Engineer: The target is a calcium-binding protein from Hyphomicrobiales: MLDKDNDATVDIAEAKQAGAAVFDRLDLDKDGTLDIDELSGRLTKEELEAGNPGHKETLTKDQYLAIVDLRFKGVDSSHDQKLDIQELSSPSGESLVKLIVYRILI

The starting binder is a nanobody: QVQLVESGGGLVQAGGSLRLSCAASERTLDDYNMGWFRQAPGKEREFVAAIRRSGGSTDYADSVKGRFTISRDNNKNTISLQMNSLKPEDTAVYYCAAQFPPFKFFHEKFVDHWGQGTQVTVSS

Computed backbone of the complex, before any changes:
């Protein structure tokens, strides 16, 4: 249930659900977009621009989740649409974790 | 924005009991899986107990099963850890943790909010 054992994995649906929750918590003014200040280092300016070419200073929730999807696929070396803790601990996995875990980044 | 504050730590004799509490600054704990971690000096932080946001499902580290009980009171926006039959090896700083679902596990890498910690010291 609340598992600390060997089968801890994250699937794409869970990653997107968690990412959506992070987005909603960062969107303090509830305008449906995040700017670079609200993203607080979770994306570089270059990544923000790549995810939203016409509106390079902000992202919608759908655009944020598309980035989650791309990062998930980049970490999923086994292509089974599941990531274990080892994959999530890799440098590319940590980039995904920044999008799906809400925490105060210093 | 969630601020977590632990209380109830202190010094206790082996075999004794303590009850830790963790209060949140806002009524947002209903949205979180909640739990406790602990860290003894010179050791890595370790999982102690977790309780799902629904309040029905709990999990414990093997070292505390049968001695510790986690509970939550969403009306008071608190969680508690009842610690019975305490041993010197339970000596640690205890941290309250909140993890947003949907993950099926409770792991420190996925904790969204941490408390500041409360010291528990069990003397022999």
């Amino acid at each position: 249930m609340l598992d600390k054992d060997n089968d801890a994995t994250v699937d794409i649906a869970e990653a997107k659900q968690a990412g959506a929750a992070v987005f909603d918590r960062l969107d303090l003014d509830k305008d449906g977009t995040l700017d670079i200040d609200e993203l607080s280092g979770r994306l570089t300016k270059e990544e923000l621009e790549a995810g939203n070419p016409g509106h390079k200073e902000t992202l919608t929730k759908d655009q944020y989740l598309a980035i989650v999807d791309l990062r998930f696929k980049g970490v999923d070396s086994s292509h089974d649409q599941k990531l274990d803790i080892q994959e999530l601990s890799s440098p590319s996995g940590e980039s995904l974790v920044k999008l799906i875990v809400y925490r105060i980044l210093i | 924005q969630v601020q977590l504050v632990e209380s109830g730590g202190g010094l206790v004799q082996a075999g004794g009991s303590l009850r830790l509490s963790c209060a949140a600054s806002e009524r947002t704990l209903d949205d979180y899986n909640m739990g406790w971690f602990r860290q003894a000096p010179g050791k890595e932080r370790e999982f102690v107990a977790a309780i799902r946001r629904s309040g029905g499902s709990t999990d414990y580290a093997d070292s505390v099963k049968g001695r510790f009980t986690i509970s939550r009171d969403n009306n008071k926006n608190t969680i508690s850890l009842q610690m019975n039959s305490l041993k010197p090896e339970d000596t640690a700083v205890y941290y309250c943790a909140a993890q947003f679902p949907p993950f099926k596990f409770f792991h420190e890498k996925f904790v969204d909010h941490w408390g500041q910690g409360t010291q528990v010291t069990v003397s022999s």

How does it sit?

Analyst: All structures and outcomes here are computed, not measured. Numbering runs sequentially along each chain, without an antibody scheme.

CDR3 makes most of the contacts. Its F103, F105 and F110 cover a hydrophobic patch that includes target V10, I85 and I100. Binder K104 and K109 form salt bridges with target E14 and E94, while D112 hydrogen-bonds to the backbone of target Y102. CDR2 rests against target L2.

Engineer: Assume the binder takes A to Y at position 50, F to L at 100, F to I at 103 and K to Y at 109. Is binding predicted to drop?

Analyst: Yes, sharply. The changes remove F103's ring from beside target V10 and I100, and the charge that pairs with target E94. No reliable pose emerges, so the new contacts are unknown.

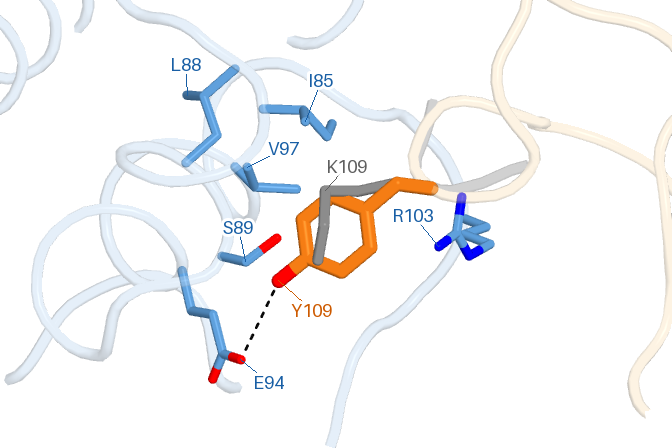
K to Y at position 109 near target S89, E94 and V97, with the old side chain gray, the new one orange and target residues blue. Here and below, any dashes link polar atoms that lie close in one sampled model; some don't hold up in repeat predictions, and the text doesn't count them.

Engineer: Evaluate R to K at position 52 with F to H at 103: better, worse or equivalent?

Analyst: A far worse predicted binder, with no dependable pose. R52 originally lies against target L2. Polar histidine may suit F103's largely hydrophobic site poorly, though neither change is isolated.

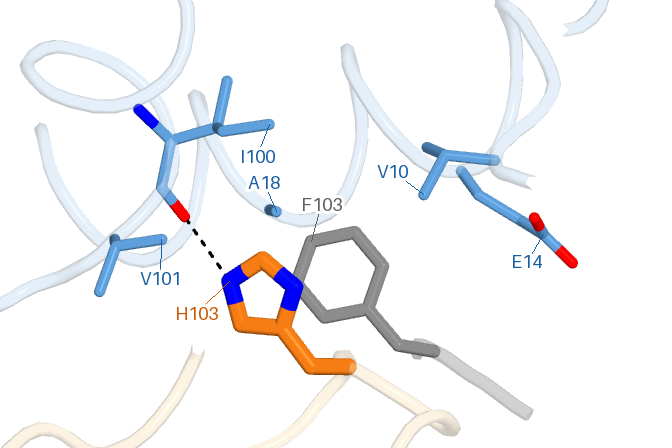
F to H at position 103, with target V10, A18 and I100.

Engineer: Against the start, do S to D at position 57, F to L at 105 and D to E at 112 improve binding?

Analyst: Yes, predicted binding improves, making this the current lead. E112 keeps the bond to target Y102 and adds a salt bridge to target R25, plausibly through its longer reach, although binder Y32 loses its bond to R25. L105 trades target V10 for M1 and I85, while D57 only grazes the target.

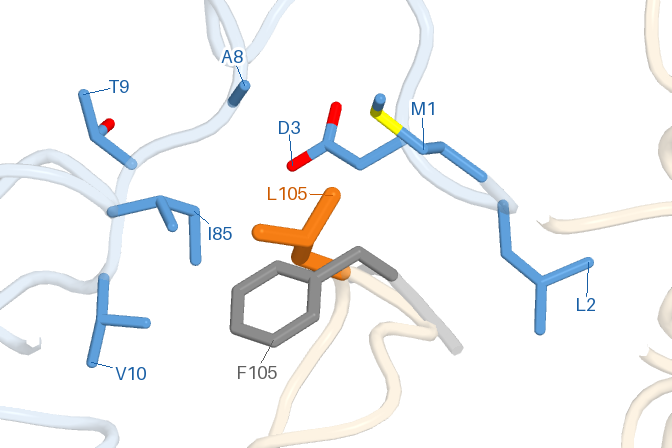
F to L at position 105, with target M1, A8, V10 and I85.

Engineer: Suppose we add D to S at position 59 and F to Y at both 100 and 110. Does predicted binding fall?

Analyst: Yes, steeply, and the pose is uncertain. In the current lead, D59 bonds to the backbone of target M1 and L2, and F110 sits among target V10, I85 and L88. Burying a hydroxyl in that patch could be costly.

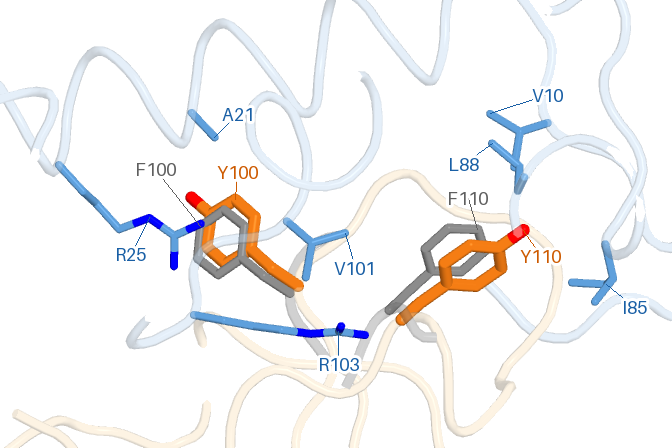
F to Y at positions 110 and 100, with target V10, A21 and L88.

Engineer: How do you rate Y to L at position 32, D to I at 59, F to Y at 106 and F to W at 110?

Analyst: Far worse in the prediction. Isoleucine cannot make D59's side-chain hydrogen bonds, and tryptophan may crowd the patch at target V10. Without a trustworthy pose, the cause stays open.

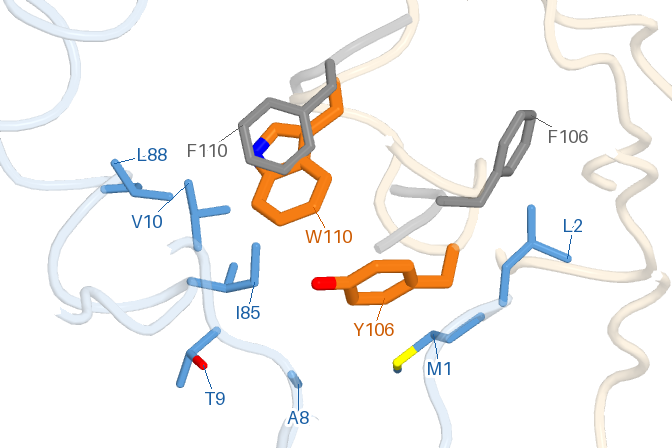
F to W at position 110 and F to Y at 106, overlaid on the earlier pose near target M1, V10 and I85.

Engineer: Do L to Y at position 105 and F to L at 110 improve on the current lead?

Analyst: No, modelled binding declines greatly. Y105 keeps leucine's partners and adds target D3, but L110 only brushes target V10 and L88, where phenylalanine packs. Looser packing may contribute.

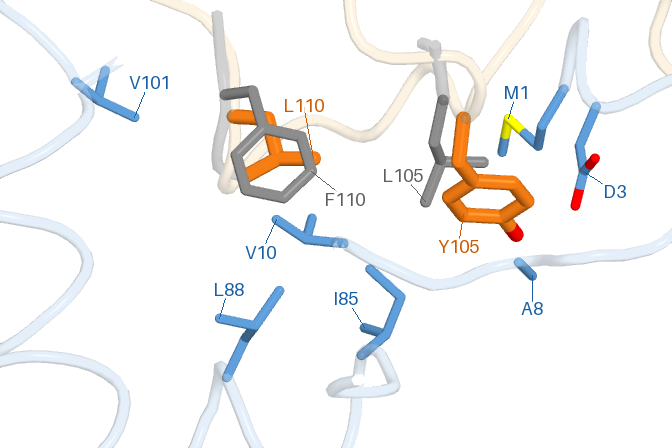
L to Y at position 105 and F to L at 110, with target D3, V10 and I85.

Engineer: Assume F to I at position 100 and K to R at 109. Is a drop expected?

Analyst: Yes, a large one, with no convincing placement. In the current lead, F100 touches target A21 and K109 pairs with target E94. Arginine keeps the charge, so charge alone seems insufficient.

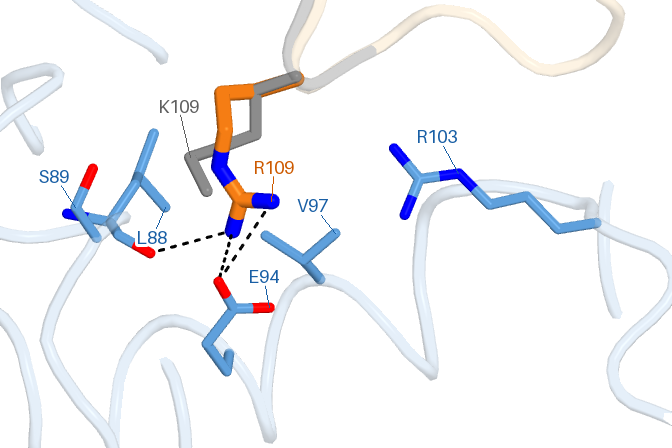
K to R at position 109, with target S89, E94 and V97.

Engineer: Evaluate K to I at position 109 with F to L at 110.

Analyst: A better predicted binder, and it becomes the current lead. I109 gives up the salt bridge to target E94 but retains packing against L88, S89 and V97 and the backbone bond to R103. L110 rests on target V10. Since L110 also appears in a much poorer variant, its value may depend on its neighbors, with isoleucine suiting this largely nonpolar surface.

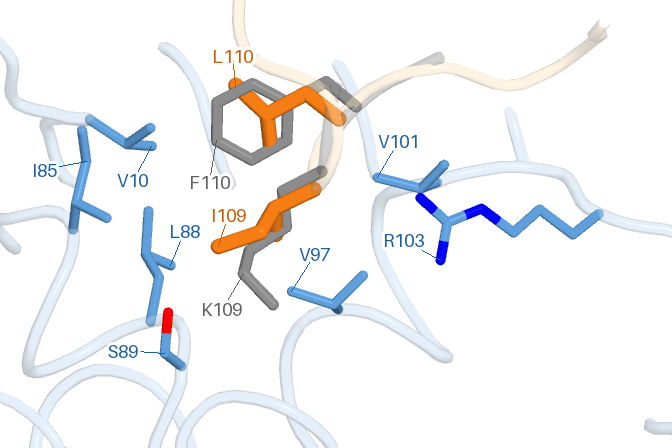
K to I at position 109 and F to L at 110, with target V10, L88 and V97.

Engineer: Is binding improved by T to M at position 58, I to Y at 109 and E to F at 112?

Analyst: No, it is predicted to decline severely. Y109 adds a bond to the backbone of target L88, and position 58 makes no lasting contact. F112 still touches target Y102 but loses the backbone bond there and the R25 salt bridge, a likely cost.

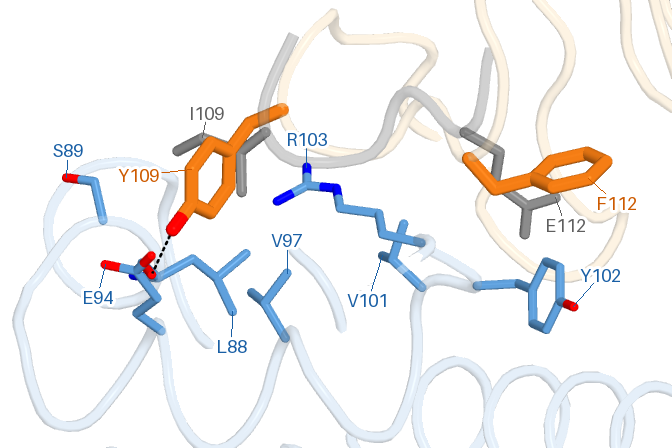
I to Y at position 109 and E to F at 112, with target L88, V97 and Y102.

Engineer: Take F to D at position 100, P to G at 102, L to F at 105 and I to R at 109. Does predicted binding drop?

Analyst: Yes, heavily. R109 gains a salt bridge to target E94 but leaves V97, and F105 loses target I85. D100 and G102 merely skim the target helix around A18. The new charge pair apparently cannot repay the lost packing.

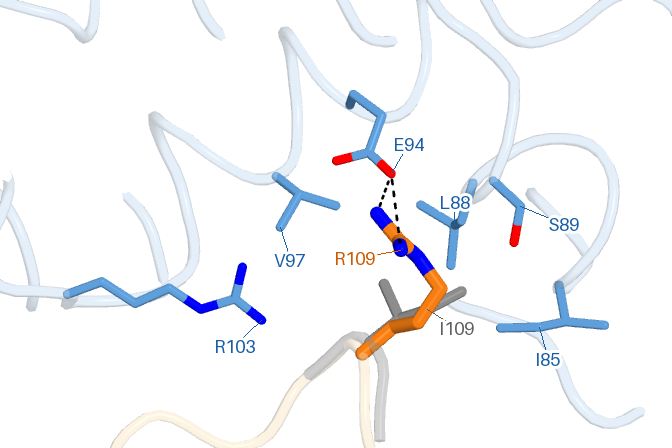
I to R at position 109, with target S89, E94 and V97.

Engineer: D to S at position 57 with E to D at 112: better, worse or equivalent?

Analyst: Worse, by prediction. Position 57 has no stable contact either way, and D112 keeps glutamate's interactions with target R25 and Y102. The contacts don't explain this loss.

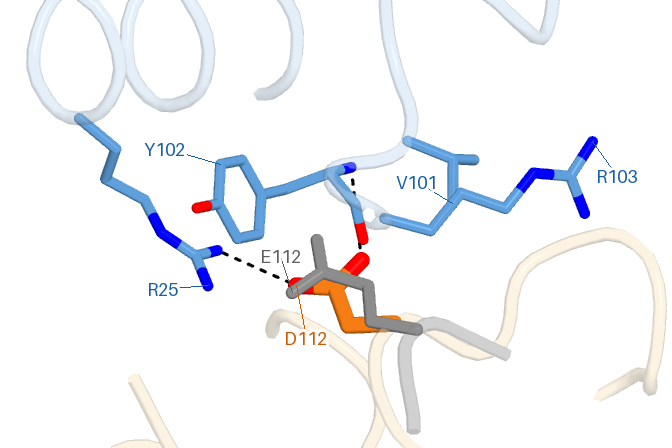
E to D at position 112, with target R25 and Y102.

Engineer: Do D to E at position 57, F to P at 106 and I to V at 109 beat the current lead?

Analyst: No, computed binding is far weaker. P106 loses the contact with target M1, and the smaller V109 keeps target V97 but loses L88 and S89. E57 stays clear, so reduced packing is the likelier cause.

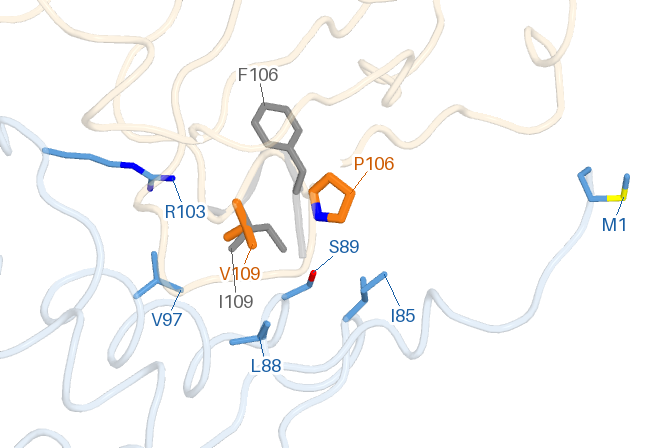
I to V at position 109 and F to P at 106, with target M1, L88 and V97.

Engineer: Assume D to W at position 59, F to M at 103, I to Y at 109 and L to R at 110. Is binding expected to fall?

Analyst: Yes, a long way, and no pose is credible. Arginine would bring charge to where L110 meets target V10, and methionine removes F103's ring from the same patch. Either could hurt.

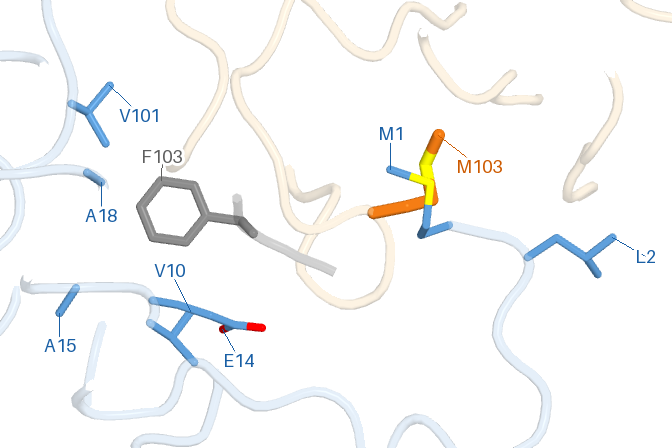
F to M at position 103, overlaid on the earlier pose near target V10, E14 and A18.

Engineer: Evaluate P to A at position 102, L to D at 105 and V to I at 111.

Analyst: About equivalent in predicted binding, so the current lead stays. The pose shifts: A102 loses target A18 and D105 loses target I85, but D105 and binder K104 gain hydrogen bonds to target T9, which may compensate. I111 keeps the backbone bond to target R103.

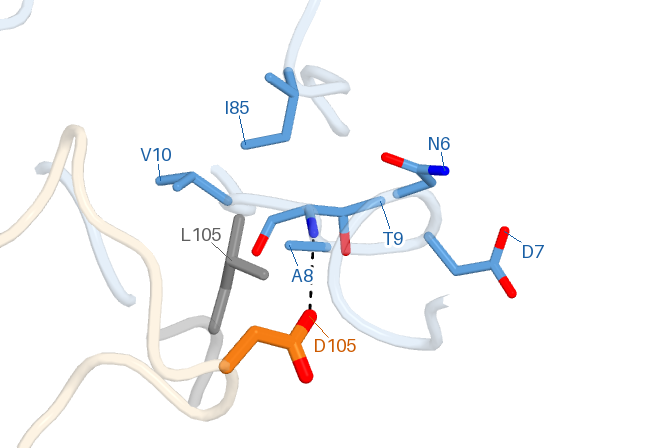
L to D at position 105, with target A8, T9 and I85.

Engineer: Does binding improve with I to G at position 51, F to D at 100, P to A at 102 and V to I at 111?

Analyst: Yes, it is predicted to improve, and this becomes the current lead. D100 touches target A18 in place of A21, A102 and I111 keep their predecessors' contacts, and G51 has no lasting one. Binder F103 gains target V101, while E112 loses its bond to target Y102. Smaller side chains may settle better along the helix, but no single change earns the credit.

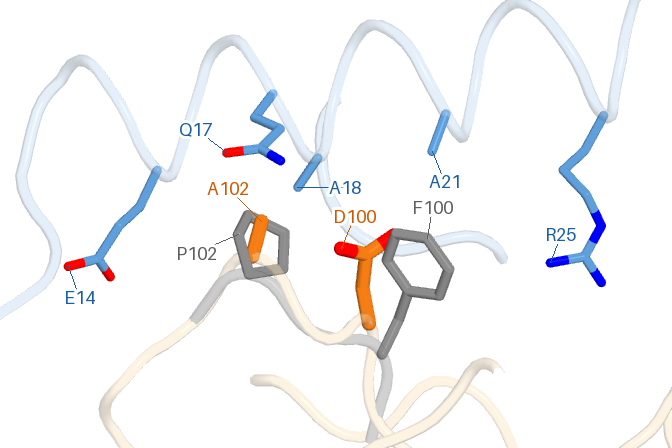
P to A at position 102 and F to D at 100, with target Q17, A18 and A21.

Engineer: Suppose L to I at position 105, I to R at 109, I to V at 111 and E to D at 112. Does binding drop?

Analyst: Yes, it is predicted to drop. I105 reaches more of the target and R109 pairs with target E94. However, positions 109 and 111 lose their backbone bonds to target R103, R109 leaves target V97, and D112 lacks the R25 salt bridge. Those losses may outweigh the gains.

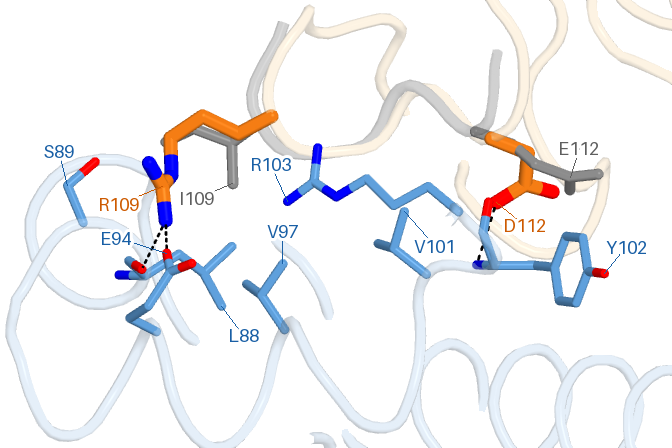
I to R at position 109 and E to D at 112, with target E94, Y102 and R103.

Engineer: How do you rate G to E at position 51, D to Q at 57, F to S at 103 and H to K at 107?

Analyst: A much worse predicted binder, lacking a reliable pose. In the current lead, D57 touches target K4 and H107 lies against target I85. Serine probably leaves F103's hydrophobic site unfilled, though the other changes may contribute.

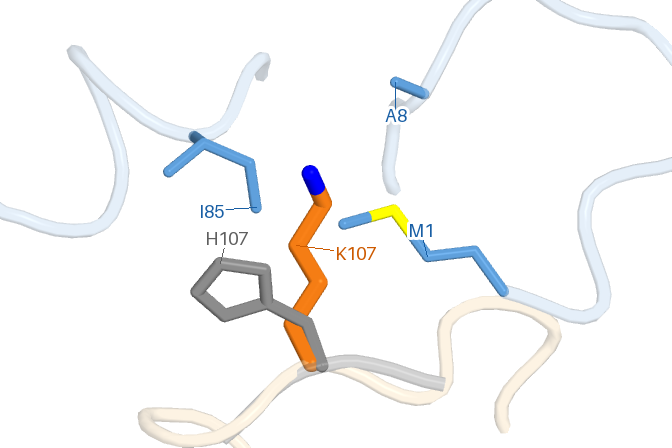
H to K at position 107, overlaid on the earlier pose near target M1, A8 and I85.

Engineer: Do D to S at position 57, L to F at 110 and E to D at 112 improve on the current lead?

Analyst: No, predicted binding declines sharply. F110 adds packing against target I85 and L88, and D112 still pairs with target R25. But S57 loses target K4, D100 loses target A18, and I111 loses its bond to target R103. The larger ring may displace the loop, although the other two changes also hurt an earlier lead without it.

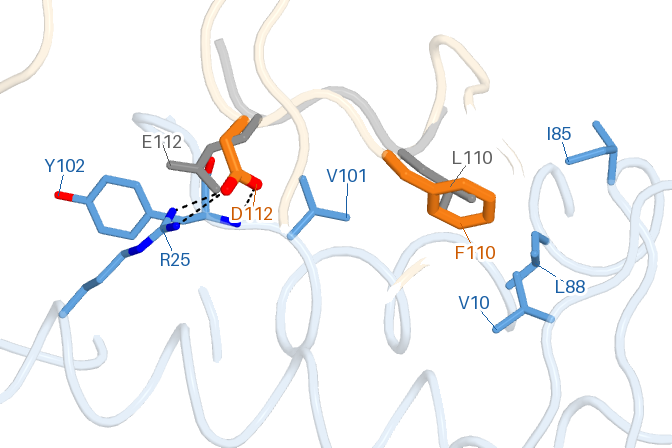
E to D at position 112 and L to F at 110, with target V10, R25 and Y102.

Engineer: Which design is best overall?

Analyst: The one carrying G51, D57, D100, A102, L105, I109, L110, I111 and E112. It has a confidently modelled interface and is predicted to bind far better than the start: QVQLVESGGGLVQAGGSLRLSCAASERTLDDYNMGWFRQAPGKEREFVAAGRRSGGDTDYADSVKGRFTISRDNNKNTISLQMNSLKPEDTAVYYCAAQDPAFKLFHEILIEHWGQGTQVTVSS

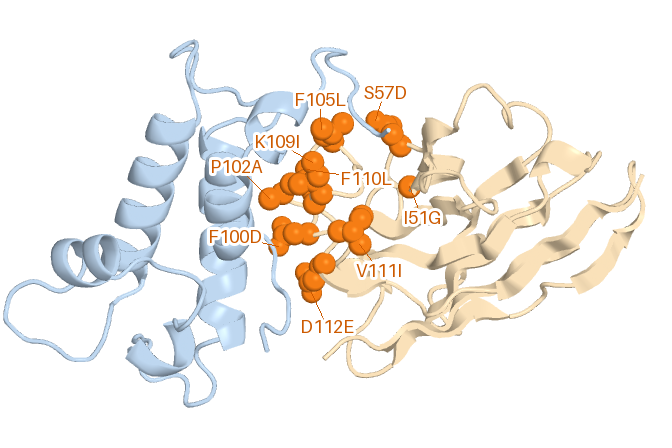
The final complex, with the target pale blue, the binder pale orange and side chains that differ from the start as orange spheres.

Engineer: What does this target want from a binder?

Analyst: The predictions favor a CDR3 that covers the hydrophobic surface around target V10, I85 and V97, using F103, L105, H107, I109 and L110. They also favor backbone bonds from positions 109 and 111 to target R103, and glutamate at 112 facing target R25. Small residues at 100 and 102 can fit along the helix at target A18, and 105 can accept aspartate in a shifted pose.

They disfavor replacing F103, putting tyrosine, arginine or valine at 109, putting tyrosine, tryptophan or arginine at 110, and shortening or removing the acid at 112. Every variant combines changes, so these preferences are inferred. A salt bridge to target E94 appears dispensable, and extra contacts alone do not ensure better predicted binding.